Engineer: The target is an ASCH domain-containing protein from Candidatus Giovannonibacteria: MGGGEIELISNNWFNKIAMDHIAIMRKSWGLTDKILSGEKKIESRWYSAKFSPWDKIKKGDMVYFKNSGELVRIKSKVRRVVQFAGLNPKKVKEILYKYGKADGIENNKLSKFYARFKNKKYCILIFFRKSCRDKAV

The starting antibody Fv, with heavy (HC) and light (LC) chains each numbered sequentially, is: VH: QVQLVESGGGVVQPGRSLRLSCASSGFDFDYYDMHWVRQPPGKGLEWVAFISNNGSEKYYSDSVKGRFTISRDNSKNTVYLQMNSLRAEDTALYYCAREGLPYLPDVGLAYWGQGTLVTVSS VL: EIVLTQSPSSLSASVQDRVTITCRASQVINDDLAWFQQKPGKAPKLLIYAADKLESGVPSRFRGSGSGTDFTLTISSLQPEDFATYYCQQDDSYPWTFGGGTKVDIK

This is the structural model for those sequences.
């Protein structure tokens, strides 16, 4: 499963359609700090199959970010979702290079992420509003 | 250059159906969500429908929900609006518009077609 | 459905006047508000997105402000080409909605 995972959590507390999601990040990539700074404004998720949250994450949902093995530290509201299916390596490169900066990926590291994702067939781009620190959970 | 060209408008009787098309060029169509917006003659703008870039999500105004269907064919760079059970109040100029992406140029509804006129009268 | 109420519905102004148009949302929409200009026979033109972000190519005399429920479009020095109808539009939640419009006429 790509460089990170998002889990769906139903939020029936608000008696609304909106849902909560947990995005698990690789600590070594340092991207959670870039979310807090506002440098990272998009989260990309890459999959070989239609895994959650494909077709379930929508504008208005909440995403809670954590590094793997750590507590949830960050929350953001989803502003927009763009989903791609039927990817090939050429399309993966196009998406990754077009959105890399907003995804918090430095230009000199784009080729590394391309190599990691080139054979993925599905991509979710999650555009979120300004993030804020959440309570440790 | 970005182009959106609507077609399929005309004069029809109430209760009949009509299908609008919006042909696009000059951009990577499968990245973008698309909208229909209408304007009755001499009146304001009314948002009609939305379709996500891959077609998996569709939303409609309450005034057209259940009667209109938005669809897209990414292989033809085209958006469609199937309008059933047409009413006199559906008379309007129908625009196709492209919703831009955050953090890229031309965010929001920056690109519009010229519109296609639909007249529903007996 | 989120109702957007524009004020005024019309106004008359002279070249170089400062013009202020307000838009009030029936519920909180954060900064999810856009402003459009429309001239007769033309498609709407995007001026402001995300409440206060100026669209590329739009003159700096146009300024959007506000957040939450109360929003303002200001034209700091009205020019002859600015006589048009202006619409606010929310993109916070579906269905998207437009305000009723504000017609700015020459005095």
């Amino acid at each position: 499963m790509g460089g990170g995972e998002i889990e769906l959590i139903s939020n029936n507390w608000f008696n609304k359609i909106a849902m909560d999601h947990i995005a698990i990040m690789r600590k070594s990539w340092g991207l959670t700090d870039k979310i807090l700074s506002g440098e990272k404004k998009i989260e990309s998720r890459w999959y070989s199959a239609k895994f959650s949250p494909w077709d379930k994450i929508k504008k208005g949902d909440m995403v809670y970010f954590k590094n793997s093995g750590e507590l949830v530290r960050i929350k953001s509201k989803v502003r927009r979702v763009v989903q791609f299916a039927g990817l090939n390596p050429k399309k993966v490169k196009e998406i990754l290079y077009k959105y890399g900066k907003a995804d918090g990926i430095e230009n000199n590291k784009l080729s590394k992420f391309y190599a990691r994702f080139k054979n993925k067939k599905y991509c979710i781009l999650i555009f979120f509003r300004k993030s804020c620190r959440d309570k440790a959970v | 250059q970005v182009q959106l060209v609507e077609s399929g408008g005309g004069v029809v009787q109430p209760g009949r159906s009509l299908r609008l098309s919006c042909a696009s060029s000059g951009f990577d169509f499968d990245y973008y969500d698309m909208h229909w917006v209408r304007q009755p003659p001499g009146k304001g703008l009314e948002w009609v429908a939305f379709i996500s870039n891959n077609g998996s999500e569709k939303y409609y105004s309450d005034s057209v929900k259940g009667r209109f269907t938005i669809s897209r064919d990414n292989s033809k760079n085209t958006v469609y609006l199937q309008m059933n059970s047409l009413r006199a109040e559906d008379t309007a100029l129908y625009y196709c518009a492209r919703e831009g992406l955050p953090y890229l140029p031309d965010v929001g509804l920056a690109y519009w077609g010229q519109g296609t006129l639909v007249t529903v009268s007996s | 459905e989120i109702v957007l109420t524009q004020s005024p519905s019309s106004l008359s102004a002279s070249v170089q006047d400062r013009v202020t148009i307000t838009c009030r949302a029936s519920q909180v929409i954060n900064d999810d508000l856009a402003w459009f200009q429309q001239k007769p026979g033309k498609a709407p033109k995007l001026l402001i997105y995300a409440a206060d972000k100026l669209e590329s190519g739009v003159p700096s005399r146009f300024r959007g402000s506000g957040s939450g429920t109360d929003f303002t479009l200001t034209i700091s020095s009205l020019q002859p080409e600015d006589f048009a109808t202006y619409y606010c539009q929310q993109d916070d939640s579906y269905p998207w909605t437009f305000g009723g419009g504000t017609k700015v006429d020459i005095k």

Analyst: Every structure and outcome here is computed by a model, not measured in an assay.

Engineer: The first round is LC A50S, where the alanine grazes target R79. Does it impair binding?

Analyst: No, predicted binding is left intact. The serine hydrogen-bonds to R79, apparently adding little, so the starting design remains the template.

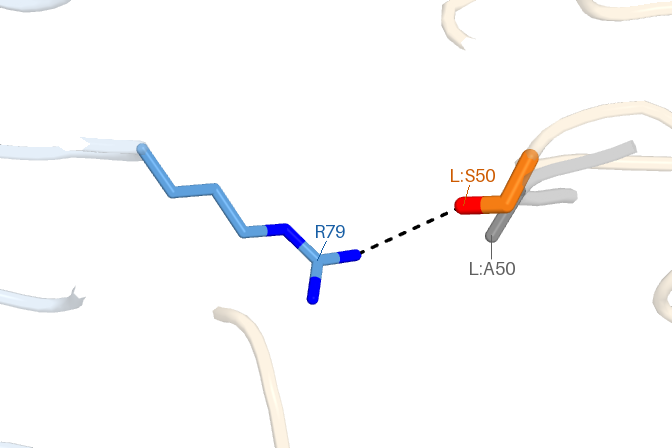
LC A50S beside target R79, with the old side chain gray, the new one orange and target residues blue. Dashes in these pictures mark polar contacts in a single prediction; only those that persist from model to model count as bonds in the text.

Engineer: HC Y31 packs against target F84, K91, I95, K98 and Y99 and hydrogen-bonds to E94, while LC W96 has no steady contact. Should HC Y31F with LC W96Y keep, gain or lose binding?

Analyst: It is predicted to gain, and becomes the template. F31 gives up E94 but retains the other packing, and Y96 hydrogen-bonds to target K59. The ring seems to matter more than the hydroxyl at HC 31, though either mutation could explain the gain.

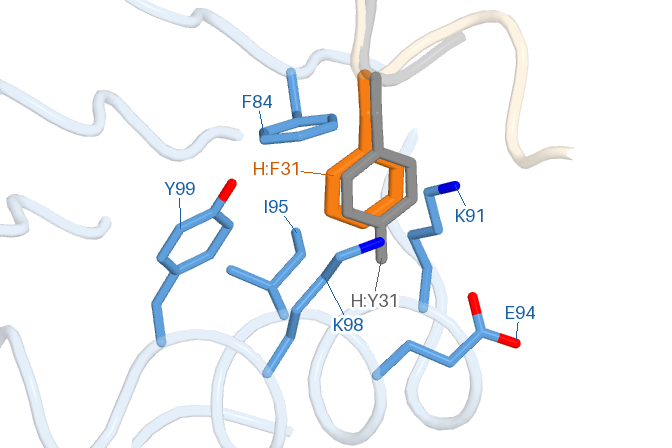
HC Y31F among target F84, K91, E94, I95, K98 and Y99.

Engineer: HC E57 forms a salt bridge with target K58. Is HC E57F going to bind worse?

Analyst: No, better in the model, so it carries forward. The phenylalanine packs against target D55 instead. An exposed salt bridge may be worth less here than a ring covering the surface.

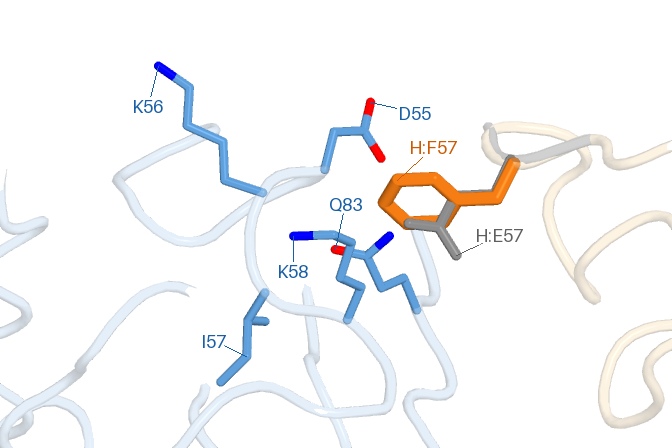
HC E57F near target D55 and K58.

Engineer: HC D33 pairs with target R80, HC S56 hydrogen-bonds to target D55, and HC F57 rests on D55. How does HC D33Y, S56R and F57N together rank against the template?

Analyst: The template is predicted to bind far more strongly. Y33 packs on target R80 and V82 and bonds to the V81 backbone, but N57 loses steady contact, and R56 sits near target K50. Charge repulsion and lost packing may both contribute.

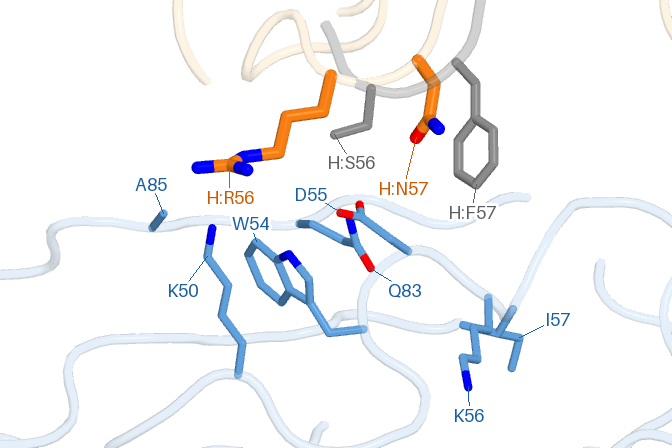
HC S56R and F57N near target K50, W54 and D55.

Engineer: LC Y94 brushes target K59, and LC Y96 hydrogen-bonds to it. Does LC Y94L with Y96I impair binding?

Analyst: Yes, predicted binding is impaired. Neither replacement holds a contact, plausibly because aliphatic side chains offer lysine no hydrogen-bond partner. New contacts from LC D91 and D92 do not compensate.

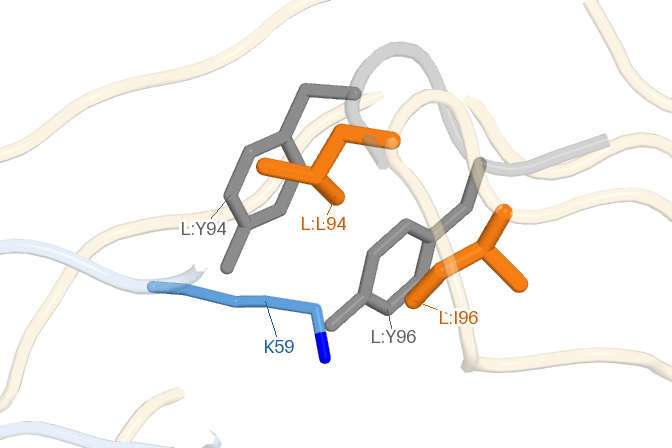
LC Y94L and Y96I near target K59.

Engineer: HC P102 packs on target R79, R80 and F127, and LC D92 lightly touches target K59 and R129. What is expected of HC P102S with LC D92H?

Analyst: A likely gain in binding, making this the template. S102 packs on target Y99 and hydrogen-bonds to R80 through its backbone, while H92 only grazes K59. Removing proline may let CDR-H3 settle differently, but this pair cannot separate the effects.

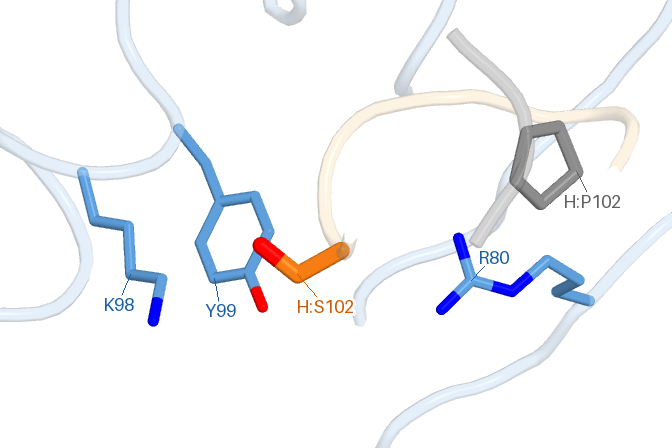
HC P102S near target R80, K98 and Y99, with the old binder laid onto the new pose.

Engineer: HC D33 now just brushes target V81, HC Y103 lies against target Y99, and LC N30 grazes target K77. Will HC D33H, HC Y103T and LC N30D together bind worse?

Analyst: No, they are predicted to bind better, and all join the template. H33 bonds to the V81 backbone and packs on target V82, T103 keeps the Y99 contact, and D30 forms a salt bridge with K77. The added strand contacts and charge pairing could both help.

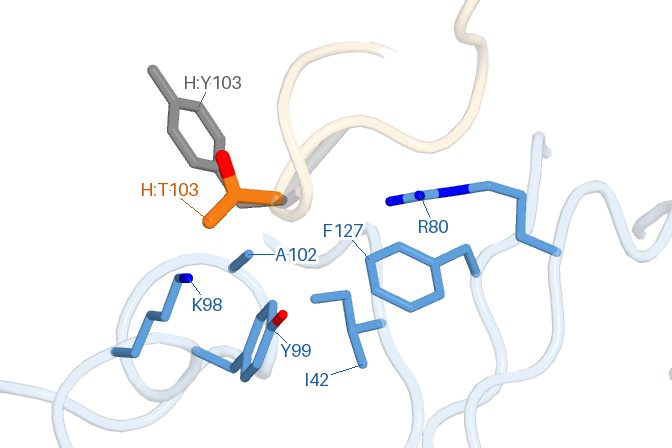
HC Y103T near target R80, Y99 and F127.

Engineer: LC D32 forms a salt bridge with target R79, and LC H92 skims target K59 and K77. Which is stronger, LC D32Q with H92D or the template?

Analyst: Neither; they look equivalent in the model, so the template stays. Q32 still packs on R79, and D92 remains peripheral. That salt bridge seems dispensable in this combination.

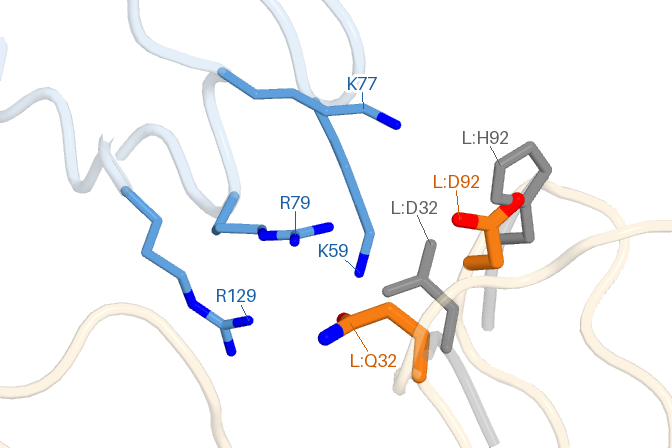
LC D32Q and H92D near target K59, K77, R79 and R129.

Engineer: HC F31 fills the target patch around F84, I95 and Y99. HC N53 contacts target V82 and the Q83 backbone, and LC Y96 bonds to target K59. Does combining HC F31S, HC N53D and LC Y96W impair binding?

Analyst: Yes, severely, by prediction. D53 preserves its contacts, but S31 and W96 barely reach the target, and HC D28 and D30 lose their salt bridges. Emptying the hydrophobic patch is a plausible cause, though not an isolated one.

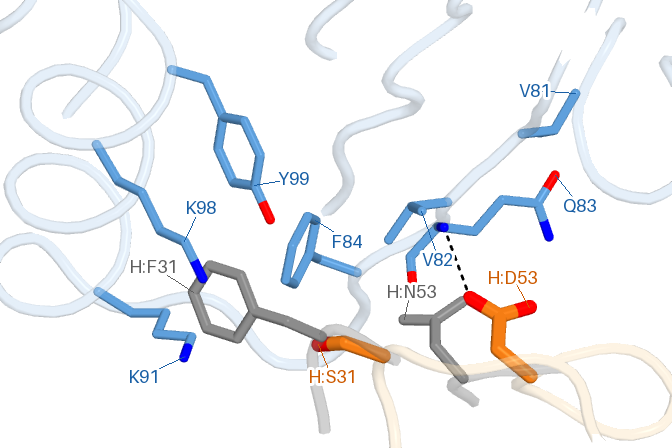
HC F31S and N53D near target V82, Q83, F84 and Y99.

Engineer: HC D28 pairs with target K98, while LC H92 sits loosely by target K59 and K77. Should HC D28T with LC H92D keep, gain or lose binding?

Analyst: It is expected to keep it, leaving the template unchanged. T28 only brushes target K91 and E94, and D92 adds no firm contact. The K98 salt bridge appears to contribute little.

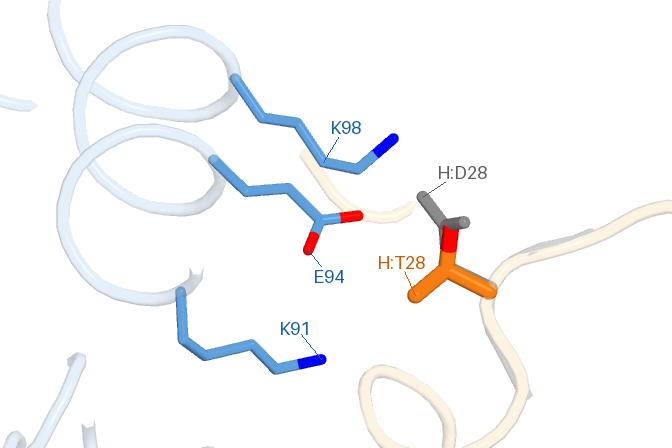
HC D28T near target K91, E94 and K98.

Engineer: HC F57 rests on target D55, and LC D32 pairs with target R79. Is HC F57E with LC D32Q going to bind worse?

Analyst: No, about equally in the prediction, so the template stands. E57 regains target K58, Q32 packs on R79, and LC D31 picks up a salt bridge to R79. The earlier advantage of F57 may therefore depend on its surroundings.

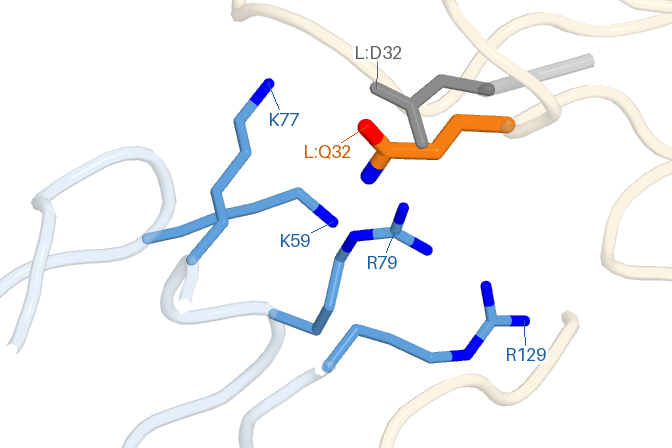
LC D32Q near target K59, K77, R79 and R129.

Engineer: HC N54 packs on target Q83, and HC L101 has no steady contact. Where does HC N54Y with L101A rank?

Analyst: It is modelled as level with the template, which stays. Y54 also reaches target W54 and A85, and A101 grazes target R80. Losses elsewhere, including HC P105 against target F127, may offset the added packing.

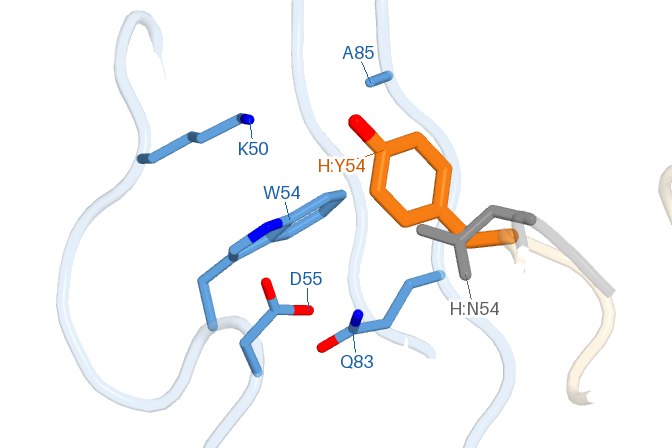
HC N54Y near target W54, Q83 and A85.

Engineer: HC L104 hydrogen-bonds to target R80 through its backbone. Does HC L104V impair binding?

Analyst: No, computed binding holds, and the template is unchanged. Valine keeps that bond, which presumably does not need the longer side chain.

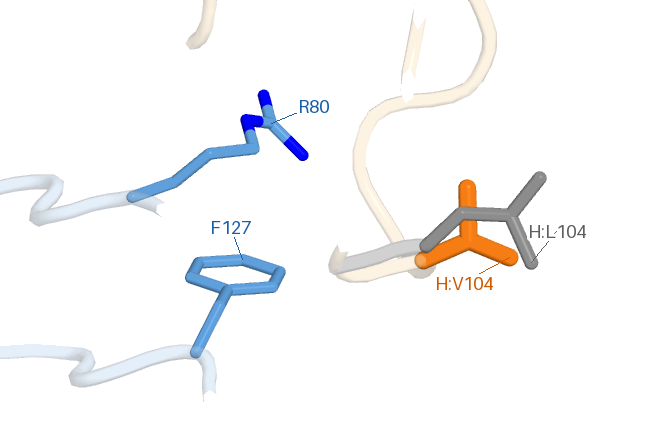
HC L104V near target R80 and F127.

Engineer: HC N53 bonds to the target Q83 backbone, HC L101 lacks a steady partner, and the HC S102 backbone bonds to target R80. What is expected of HC N53L, L101D and S102V together?

Analyst: A predicted loss of binding. V102 keeps the R80 bond and D101 finds no partner. L53 packs on target V82 and F84 but loses the Q83 bond, and HC H33 lets go of target V81 and V82. A looser hold on that strand may be responsible.

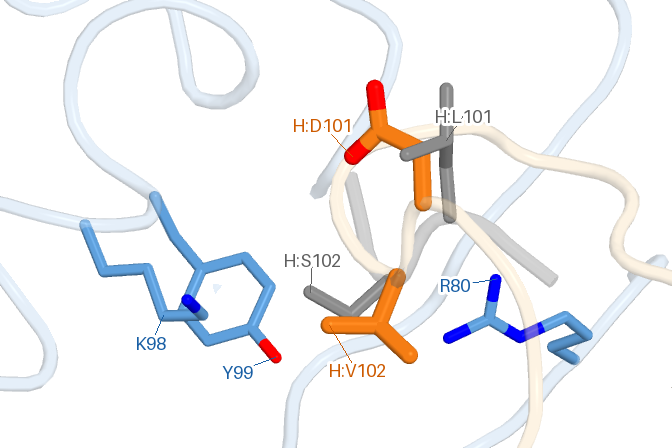
HC S102V and L101D near target R80, K98 and Y99.

Engineer: HC S56 hydrogen-bonds to target D55. Will HC S56L bind worse?

Analyst: Yes, worse in the model. Leucine barely meets target W54 and D55 and cannot replace the hydroxyl's bond. Together with the arginine variant, this suggests a preference for a small polar residue.

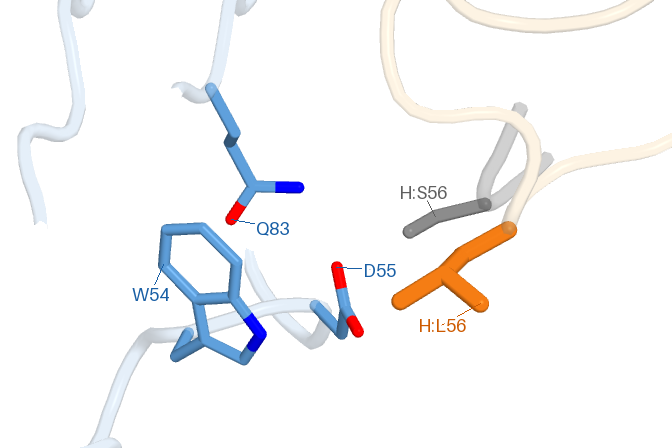
HC S56L near target W54, D55 and Q83.

Engineer: HC S102 makes its backbone bond to target R80, and LC D32 pairs with target R79. Which binds more strongly, HC S102G with LC D32R or the template?

Analyst: The template, by a wide predicted margin. The model cannot place the variant reliably, so contacts offer no explanation. Arginine might repel R79, and glycine might loosen CDR-H3.

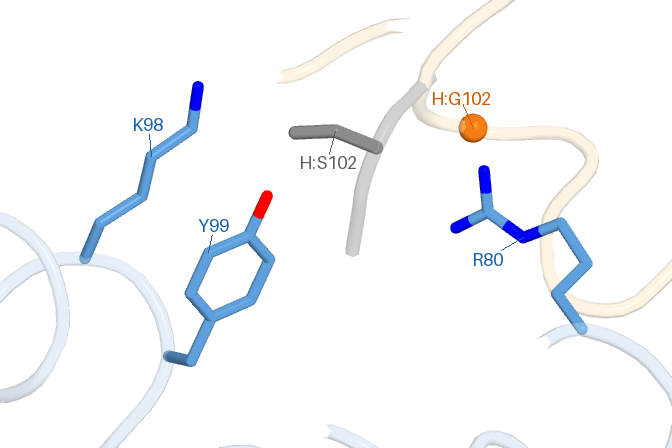
HC S102G near target R80, K98 and Y99, with the variant laid onto the earlier design's pose.

Engineer: Which design is best overall?

Analyst: The template from round seven, predicted to bind far better than the start. It carries HC Y31F, D33H, E57F, P102S and Y103T, plus LC N30D, D92H and W96Y: VH: QVQLVESGGGVVQPGRSLRLSCASSGFDFDFYHMHWVRQPPGKGLEWVAFISNNGSFKYYSDSVKGRFTISRDNSKNTVYLQMNSLRAEDTALYYCAREGLSTLPDVGLAYWGQGTLVTVSS VL: EIVLTQSPSSLSASVQDRVTITCRASQVIDDDLAWFQQKPGKAPKLLIYAADKLESGVPSRFRGSGSGTDFTLTISSLQPEDFATYYCQQDHSYPYTFGGGTKVDIK

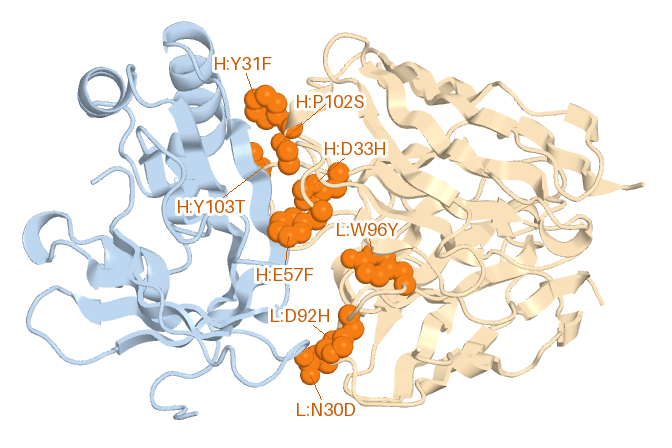
The final complex, with the target pale blue, the binder pale orange and side chains that differ from the start as orange spheres.

Engineer: What does this target want from a binder?

Analyst: The predictions favor an aromatic ring at HC 31 against target F84, I95 and Y99, and hydrogen-bonding side chains at HC 33 and 53 along the target's V81 to Q83 strand. In CDR-H3, the HC 102 and 104 backbones engage target R80, while HC P105 packs against target F127. Small polar HC S56 suits target D55, and LC Y96 suits target K59.

Acidic residues at HC 106 and LC 30 to 32 complement target K77, R79 and R129, although some salt bridges look expendable. The predictions disfavor bulk at HC 56, and variants that strip the rings from HC 31 or LC 96 or put positive charge beside basic target residues. Those last warnings rest on combined mutations, so individual blame remains uncertain.